# Mutations in a minibinder against Gar1

The target was the H/ACA RNA-protein complex protein Gar1 from Candidatus Bathyarchaeota archaeon.

Target sequence: MRRLGKILHASKSRSLIVKLEKPTPPKPGSKVFDEKLKEVGIVTDVFGPVSSPYVSIKPLITKLENYVGKTVYVLKD

Starting binder sequence: QPEALREYAEVAPEGIIEIILDGTGAIKAIAVVEDGRLFFSERPLSEPASDEAAARNSAPVTEADVERFRTLSAAELLAELRRLVQ

Computed backbone of the complex, before any changes:
């Protein structure tokens, strides 16, 4: 598992937005997990600055607001 | 889920902008405003992005620009973001 960063925002369209802590983004379609290794969703978009990208996540969970501020992870390449 | 997201725009306080137009072209666009710059990308609304998504583009923006973005429809906002990064 590698750390992506914290969930910054839950959009009204039901996306979760993460500001990446490192410049290497996950590939779109990557599964996203929380600290307890529960599957949270799937990466859909990578956007923002090249040096500190953002990703959007299509959630597989409910109650998205409870996840804002939580750290998320993807499998290592 | 919410009734069909045929035309949707959100400009969040964090500077995150999300646009969905399901009418013509079926587009999803997403942007962030950070440190006086807009970083913008768009893709077809279909399945999660492939590596063929449009390259990320950026342009300078002001806080007045962002406040103006909040007043635009989804289609108007998409057109404006496209214009800014050209």
């Amino acid at each position: 598992m590698r750390r992506l960063g914290k969930i910054l925002h839950a959009s009204k369209s039901r996306s979760l937005i993460v500001k990446l802590e490192k410049p290497t983004p996950p590939k779109p379609g990557s599964k996203v997990f929380d600290e307890k290794l529960k599957e949270v969703g799937i990466v859909t978009d990578v956007f923002g600055p090249v040096s500190s990208p953002y990703v959007s996540i299509k959630p597989l969970i409910t109650k998205l607001e409870n996840y804002v501020g939580k750290t998320v992870y993807v499998l290592k390449d | 889920q919410p009734e069909a997201l045929r035309e949707y725009a959100e400009v969040a306080p964090e500077g995150i902008i999300e646009i969905i137009l399901d009418g013509t072209g079926a587009i999803k666009a997403i942007a962030v405003v950070e440190d006086g710059r807009l970083f913008f990308s768009e893709r077809p609304l279909s399945e999660p992005a492939s590596d063929e998504a449009a390259a990320r583009n950026s342009a300078p923006v002001t806080e007045a620009d962002v406040e103006r973005f909040r007043t635009l429809s989804a289609a108007e906002l998409l057109a404006e973001l496209r214009r800014l990064v050209q």

All structures and binding outcomes described here were computed predictions, with no experimental measurements behind them.

## I30V and A49E

The first candidate shortened binder I30, a strand residue resting against target F47, and placed glutamate at binder A49, a loop residue touching target P28. It was predicted to bind more weakly than the starting design, which remained the running best. The binder shifted: V30 still met F47, while E49 formed backbone-to-backbone hydrogen bonds with target G48 and V50. The new placement may have fitted less well, but neither mutation was tested alone.

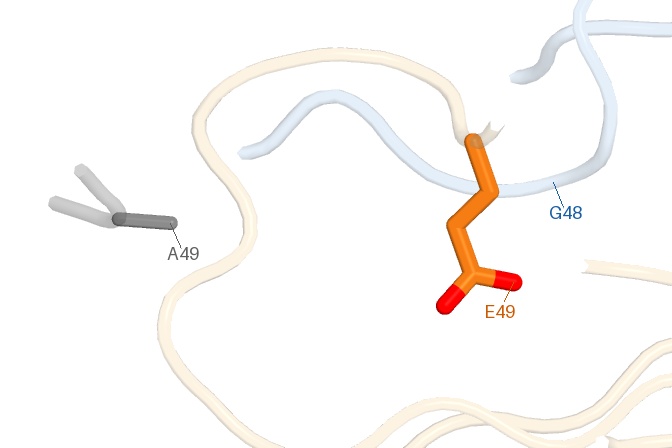
A49E near target G48, with the old binder laid onto the new pose, the old side chain in gray, the new one in orange and the target in blue. Here and below, any dashes link polar atoms that lie close in one sampled model; some don't hold up in repeat predictions, and the text doesn't count them.

## E10Q and P48S

Binder E10, on the first strand, hydrogen-bonded to target H9 and the K12 backbone and lay against S11 and K12; binder loop residue P48 only grazed target T44. The pair of mutations was predicted to be damaging and was dropped. Q10 kept only its packing against K12, S48 had no stable contact, and binder A12 lost touch with H9. The missing glutamate hydrogen bonds seemed the likelier cause, since a neutral amide is generally a weaker acceptor than a carboxylate.

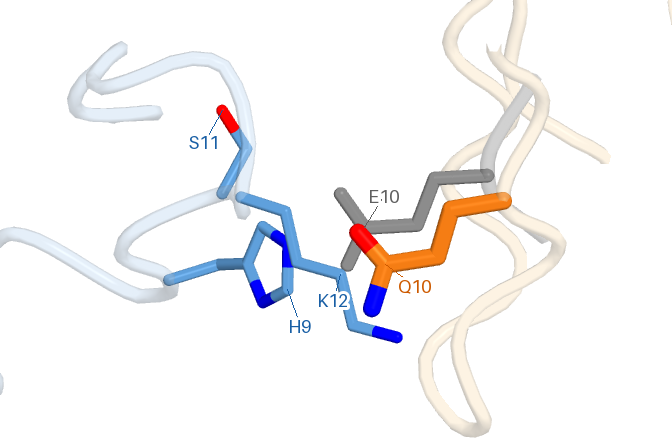
E10Q beside target H9, S11 and K12.

## R43Q

Glutamine replaced binder R43, a fourth-strand residue that formed a salt bridge with target D45. Weaker binding was predicted, so arginine stayed. Q43 scarcely reached D45, and the salt bridge from binder K28 to the same aspartate also disappeared. A new contact between binder D51 and target V50 did not compensate, suggesting that positive charge beside D45 mattered.

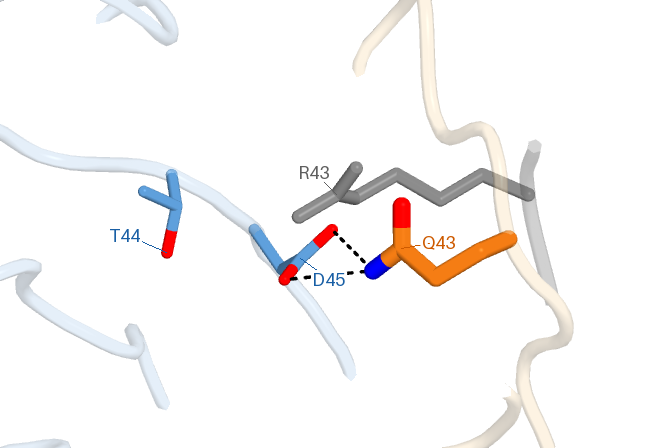
R43Q with target T44 and D45.

## E10R and E34Y

This candidate reversed the charge of binder E10, the partner of target H9 and K12, and put tyrosine at binder E34, which made a salt bridge with target K19 and a hydrogen bond with Y54 from the third strand. It was predicted to bind far more weakly and was discarded. The binder could not be placed reliably, leaving its new contacts unknown. Removing acidic groups near target lysines plausibly spoiled the charge match.

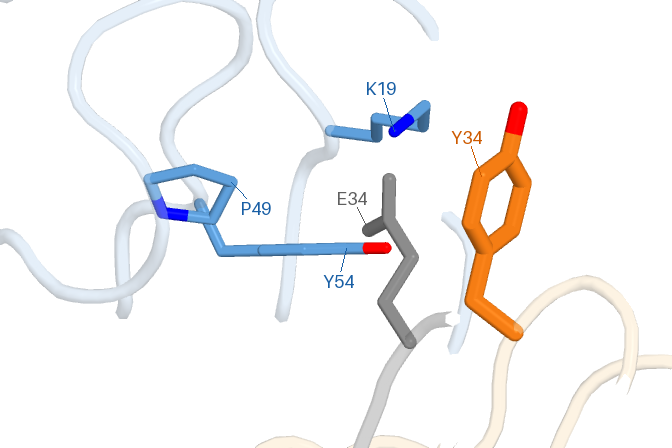
E34Y with target K19, P49 and Y54.

## D22F

Binder D22, a loop residue without any lasting target contact, became phenylalanine. The mutation was predicted to be advantageous, and this candidate became the running best. F22 made no lasting contact either, so the interface contacts did not explain the gain.

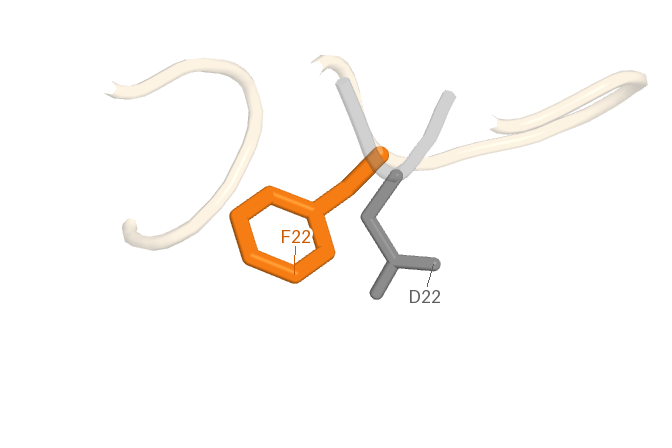
D22F, with no target residue near enough to be drawn.

## I30F and F39Y

On the binder's third and fourth strands, I30 lay against target F47, and F39 against target G48 and P49. With phenylalanine and tyrosine in their respective places, the candidate was predicted to bind more tightly, and both mutations were carried forward with D22F. F30 spanned target D45, F47 and S56, while Y39 kept the old ring's partners. Binder V32 gained contact with G48, and binder D51 lost contact with target P28. Broader coverage by the aromatic ring at position 30 was a plausible explanation, although its contribution was not isolated.

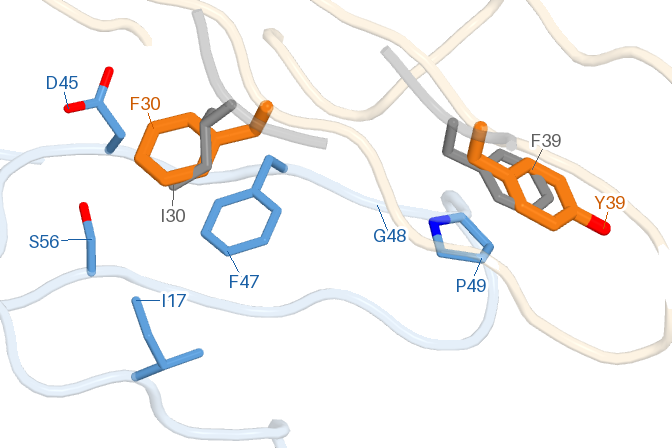
I30F and F39Y with target I17, D45, F47, G48, P49 and S56.

## A54P

Proline was introduced at binder A54, a loop residue touching target V50. It was predicted to be tolerated, with binding about unchanged, and the running best kept alanine. P54 reached target F47 as well as V50. The loop apparently accommodated the rigid ring without profiting from the added contact.

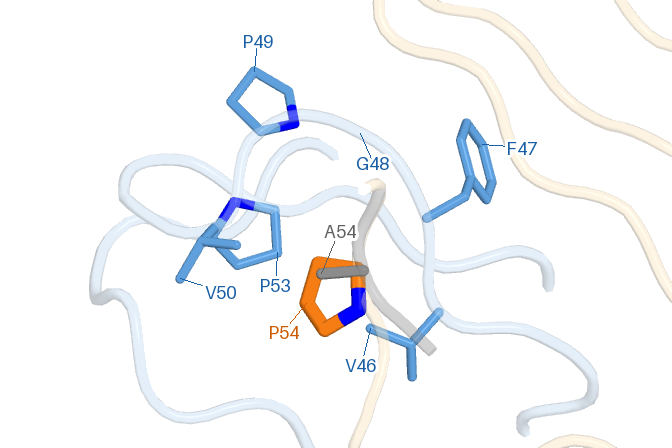
A54P among target V46, F47, G48, P49, V50 and P53.

## F30Y and D51P

A hydroxyl was added to binder F30, which covered target D45, F47 and S56. Proline also replaced binder loop residue D51, which brushed target P25 through P28 and V46. The candidate was predicted to bind about as tightly as the running best and was not adopted. Y30 retained the ring's contacts and hydrogen-bonded to S56, and P51 settled against P28. The new hydrogen bond may only have repaid the cost of removing the hydroxyl from water.

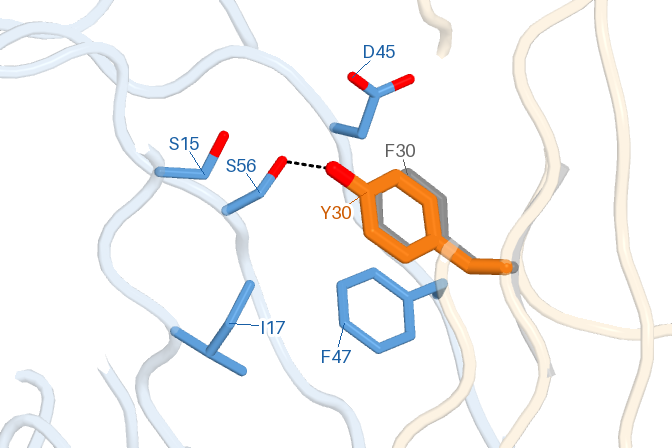
F30Y with target S15, I17, D45, F47 and S56.

## I16F and Y39L

Binder I16, on the second strand, sat against target F47 and Y54, while binder Y39 covered target G48 and P49. Enlarging the former to phenylalanine and reducing the latter to leucine was predicted to be severely damaging, and neither was kept. F16 met target H9 and I17 instead, and L39 touched only P49. Binder E10 gained packing against H9, but binder A12 lost it, and binder E34 lost its hydrogen bond to Y54. Either mutation could have loosened the fit over the target's hydrophobic patch.

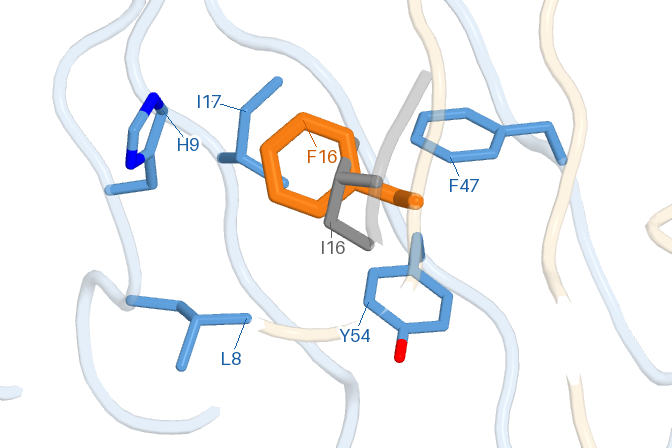
I16F with target L8, H9, I17, F47 and Y54.

## A12L and S50M

Larger hydrophobic side chains replaced binder A12, which touched target H9 from the first strand, and binder S50, a loop residue skimming target P28 and V46. Predicted binding was essentially unchanged, as was the running best. L12 still met H9, and M50 only grazed P28. Gains and losses elsewhere may have balanced: among them, binder E18 acquired a hydrogen bond to target S15, while binder Y8 lost its bond to the target S13 backbone.

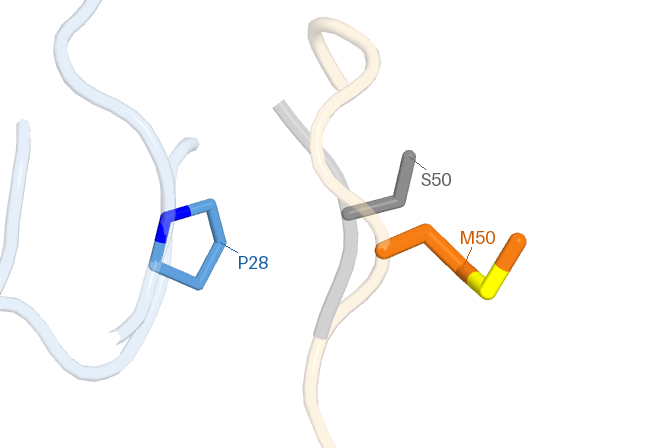
S50M near target P28.

## E10Y and A55T

Tyrosine replaced binder E10, which hydrogen-bonded to target H9 and the K12 backbone. Threonine replaced binder loop residue A55, whose backbone bonded to that of target G48. The candidate was predicted to bind more weakly and was set aside. Y10 merely leaned on H9, which lost binder A12 but gained binder E14 and I16 as partners. T55 made backbone hydrogen bonds with both G48 and target V50. As with E10Q, loss of the glutamate's interactions was the suspected cause.

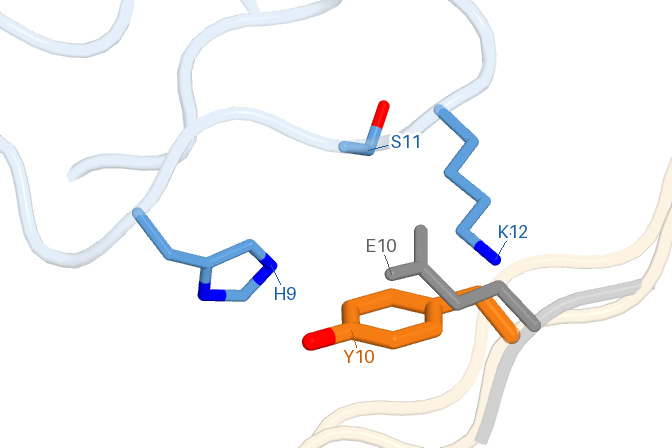
E10Y beside target H9, S11 and K12.

## L5E and A55T

The same threonine mutation at binder A55, the backbone partner of target G48, was paired with glutamate at binder L5, a loop position with no stable target contact. Together they were predicted to be advantageous, and both entered the running best. T55 again bonded to the backbones of target G48 and V50, binder D51 came against target K27, and E5 found no consistent partner. Better anchoring of the loop around T55 may have helped, but an indirect effect of L5E could not be excluded.

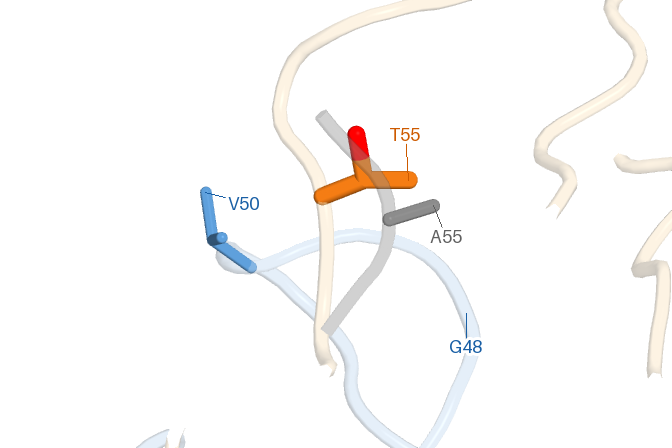
A55T with target G48 and V50.

## A12I and V32L

Isoleucine replaced binder A12 beside target H9, and leucine replaced binder V32, a third-strand residue nestled among target F47, G48, P49 and Y54. Much weaker binding was predicted, and the running best stood. I12 still touched H9, but the binder shifted and L32 retained only P49. Binder I16, E34 and A49 lost their respective interactions with target I17, Y54 and P28. Because position 12 had accepted leucine, crowding at position 32 seemed likelier, though isoleucine's different branching could also have contributed.

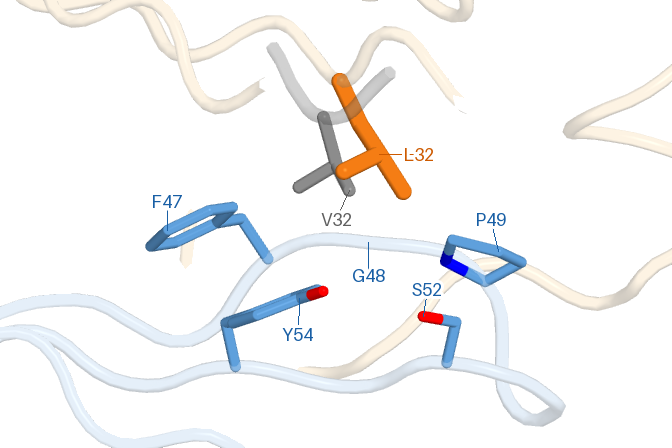
V32L among target F47, G48, P49, S52 and Y54.

## V32F and Y39M

Binder V32, in contact with target F47 through P49 and Y54, became phenylalanine, and binder Y39, lying over G48 and P49, became methionine. This combination was predicted to be strongly damaging and was rejected. F32 no longer reached F47, and M39 had no persistent contact. The hydrogen bonds from binder E34 to Y54 and binder T55 to G48 were also lost. Excess bulk at position 32, loss of the flat ring at 39, or both probably disturbed the fit.

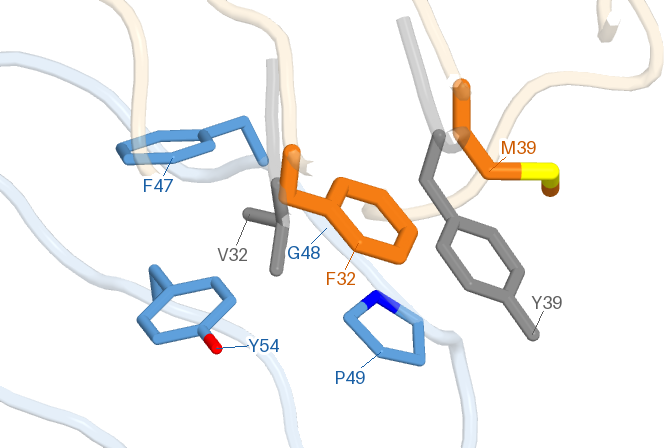
V32F and Y39M with target F47, G48, P49 and Y54.

## T55L

Leucine replaced binder T55, whose backbone paired with target G48 and V50. The candidate was predicted to bind more weakly, so threonine was retained. L55 lost those hydrogen bonds and only brushed V50. Binder A54 and R56 also came away from V50, and binder V32 from target P49. Although the bonds involved the backbone, the side chain appeared to govern whether the loop could make them, with alanine and threonine fitting where the larger leucine did not.

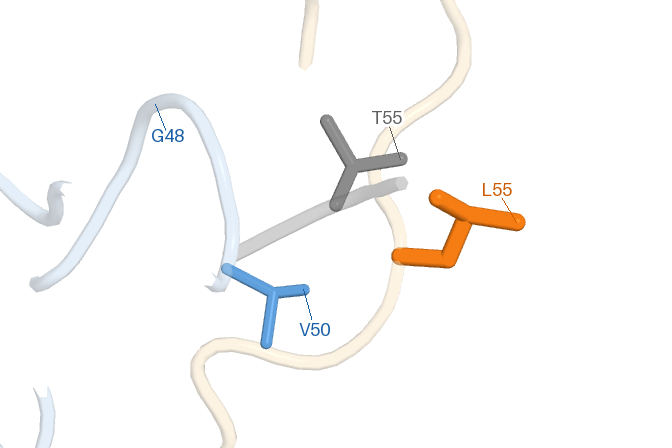
T55L near target G48 and V50.

## D51P

Binder D51, which now lay against target K27 and formed a salt bridge with it, was mutated to proline on its own. The mutation was predicted to be tolerated, with no clear change in binding, and was not carried forward. P51 rested on target P28 instead. Nonpolar contact may have offset the lost salt bridge, or neither interaction contributed much.

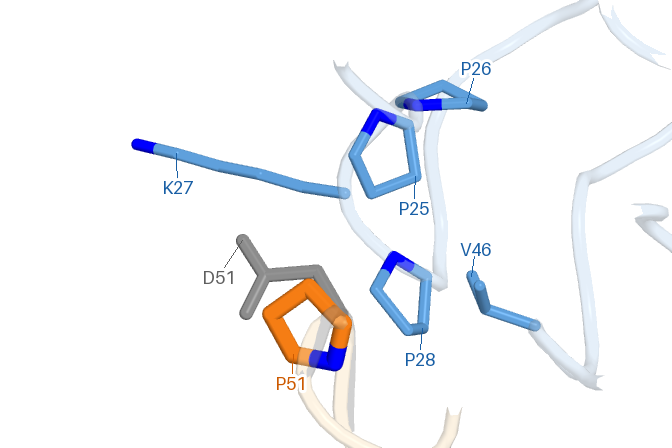
D51P with target P25, P26, K27, P28 and V46.

## The overall best design and what the predictions favored

The overall best design carried L5E, D22F, I30F, F39Y and A55T. It was predicted to bind far more tightly than the starting design, with a confidently modelled interface.

Final binder sequence: QPEAEREYAEVAPEGIIEIILFGTGAIKAFAVVEDGRLYFSERPLSEPASDEAATRNSAPVTEADVERFRTLSAAELLAELRRLVQ

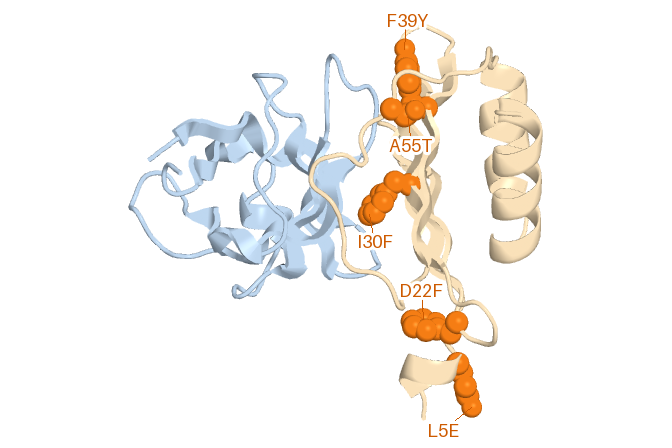
The final complex, with the target in pale blue, the binder in pale orange and the side chains that differ from the start as orange spheres.

The predictions favored a closely fitted hydrophobic center over target F47, G48, P49 and Y54. On the binder, this meant isoleucine at 16, compact valine at 32 and aromatic rings at 30 and 39, although these preferences all came from paired mutations.

Around that center, they favored complementary polar groups: binder E10 at target H9 and K12, binder E34 at target Y54, and the positive binder residues K28 and R43 at target D45. Binder Y8 and E18 also hydrogen-bonded to the target's S11 to S13 segment but were never varied. A small residue such as threonine at binder position 55 allowed backbone pairing with target G48 and V50.

Binder positions 12, 50, 51 and 54 accepted some mutations without predicted gain, so added contact alone was a poor guide. The predictions argued against removing the charge at binder position 43 or placing leucine at 55 and, less directly, against replacing the glutamates at 10 and 34, enlarging 16 or 32, or giving up the ring at 39.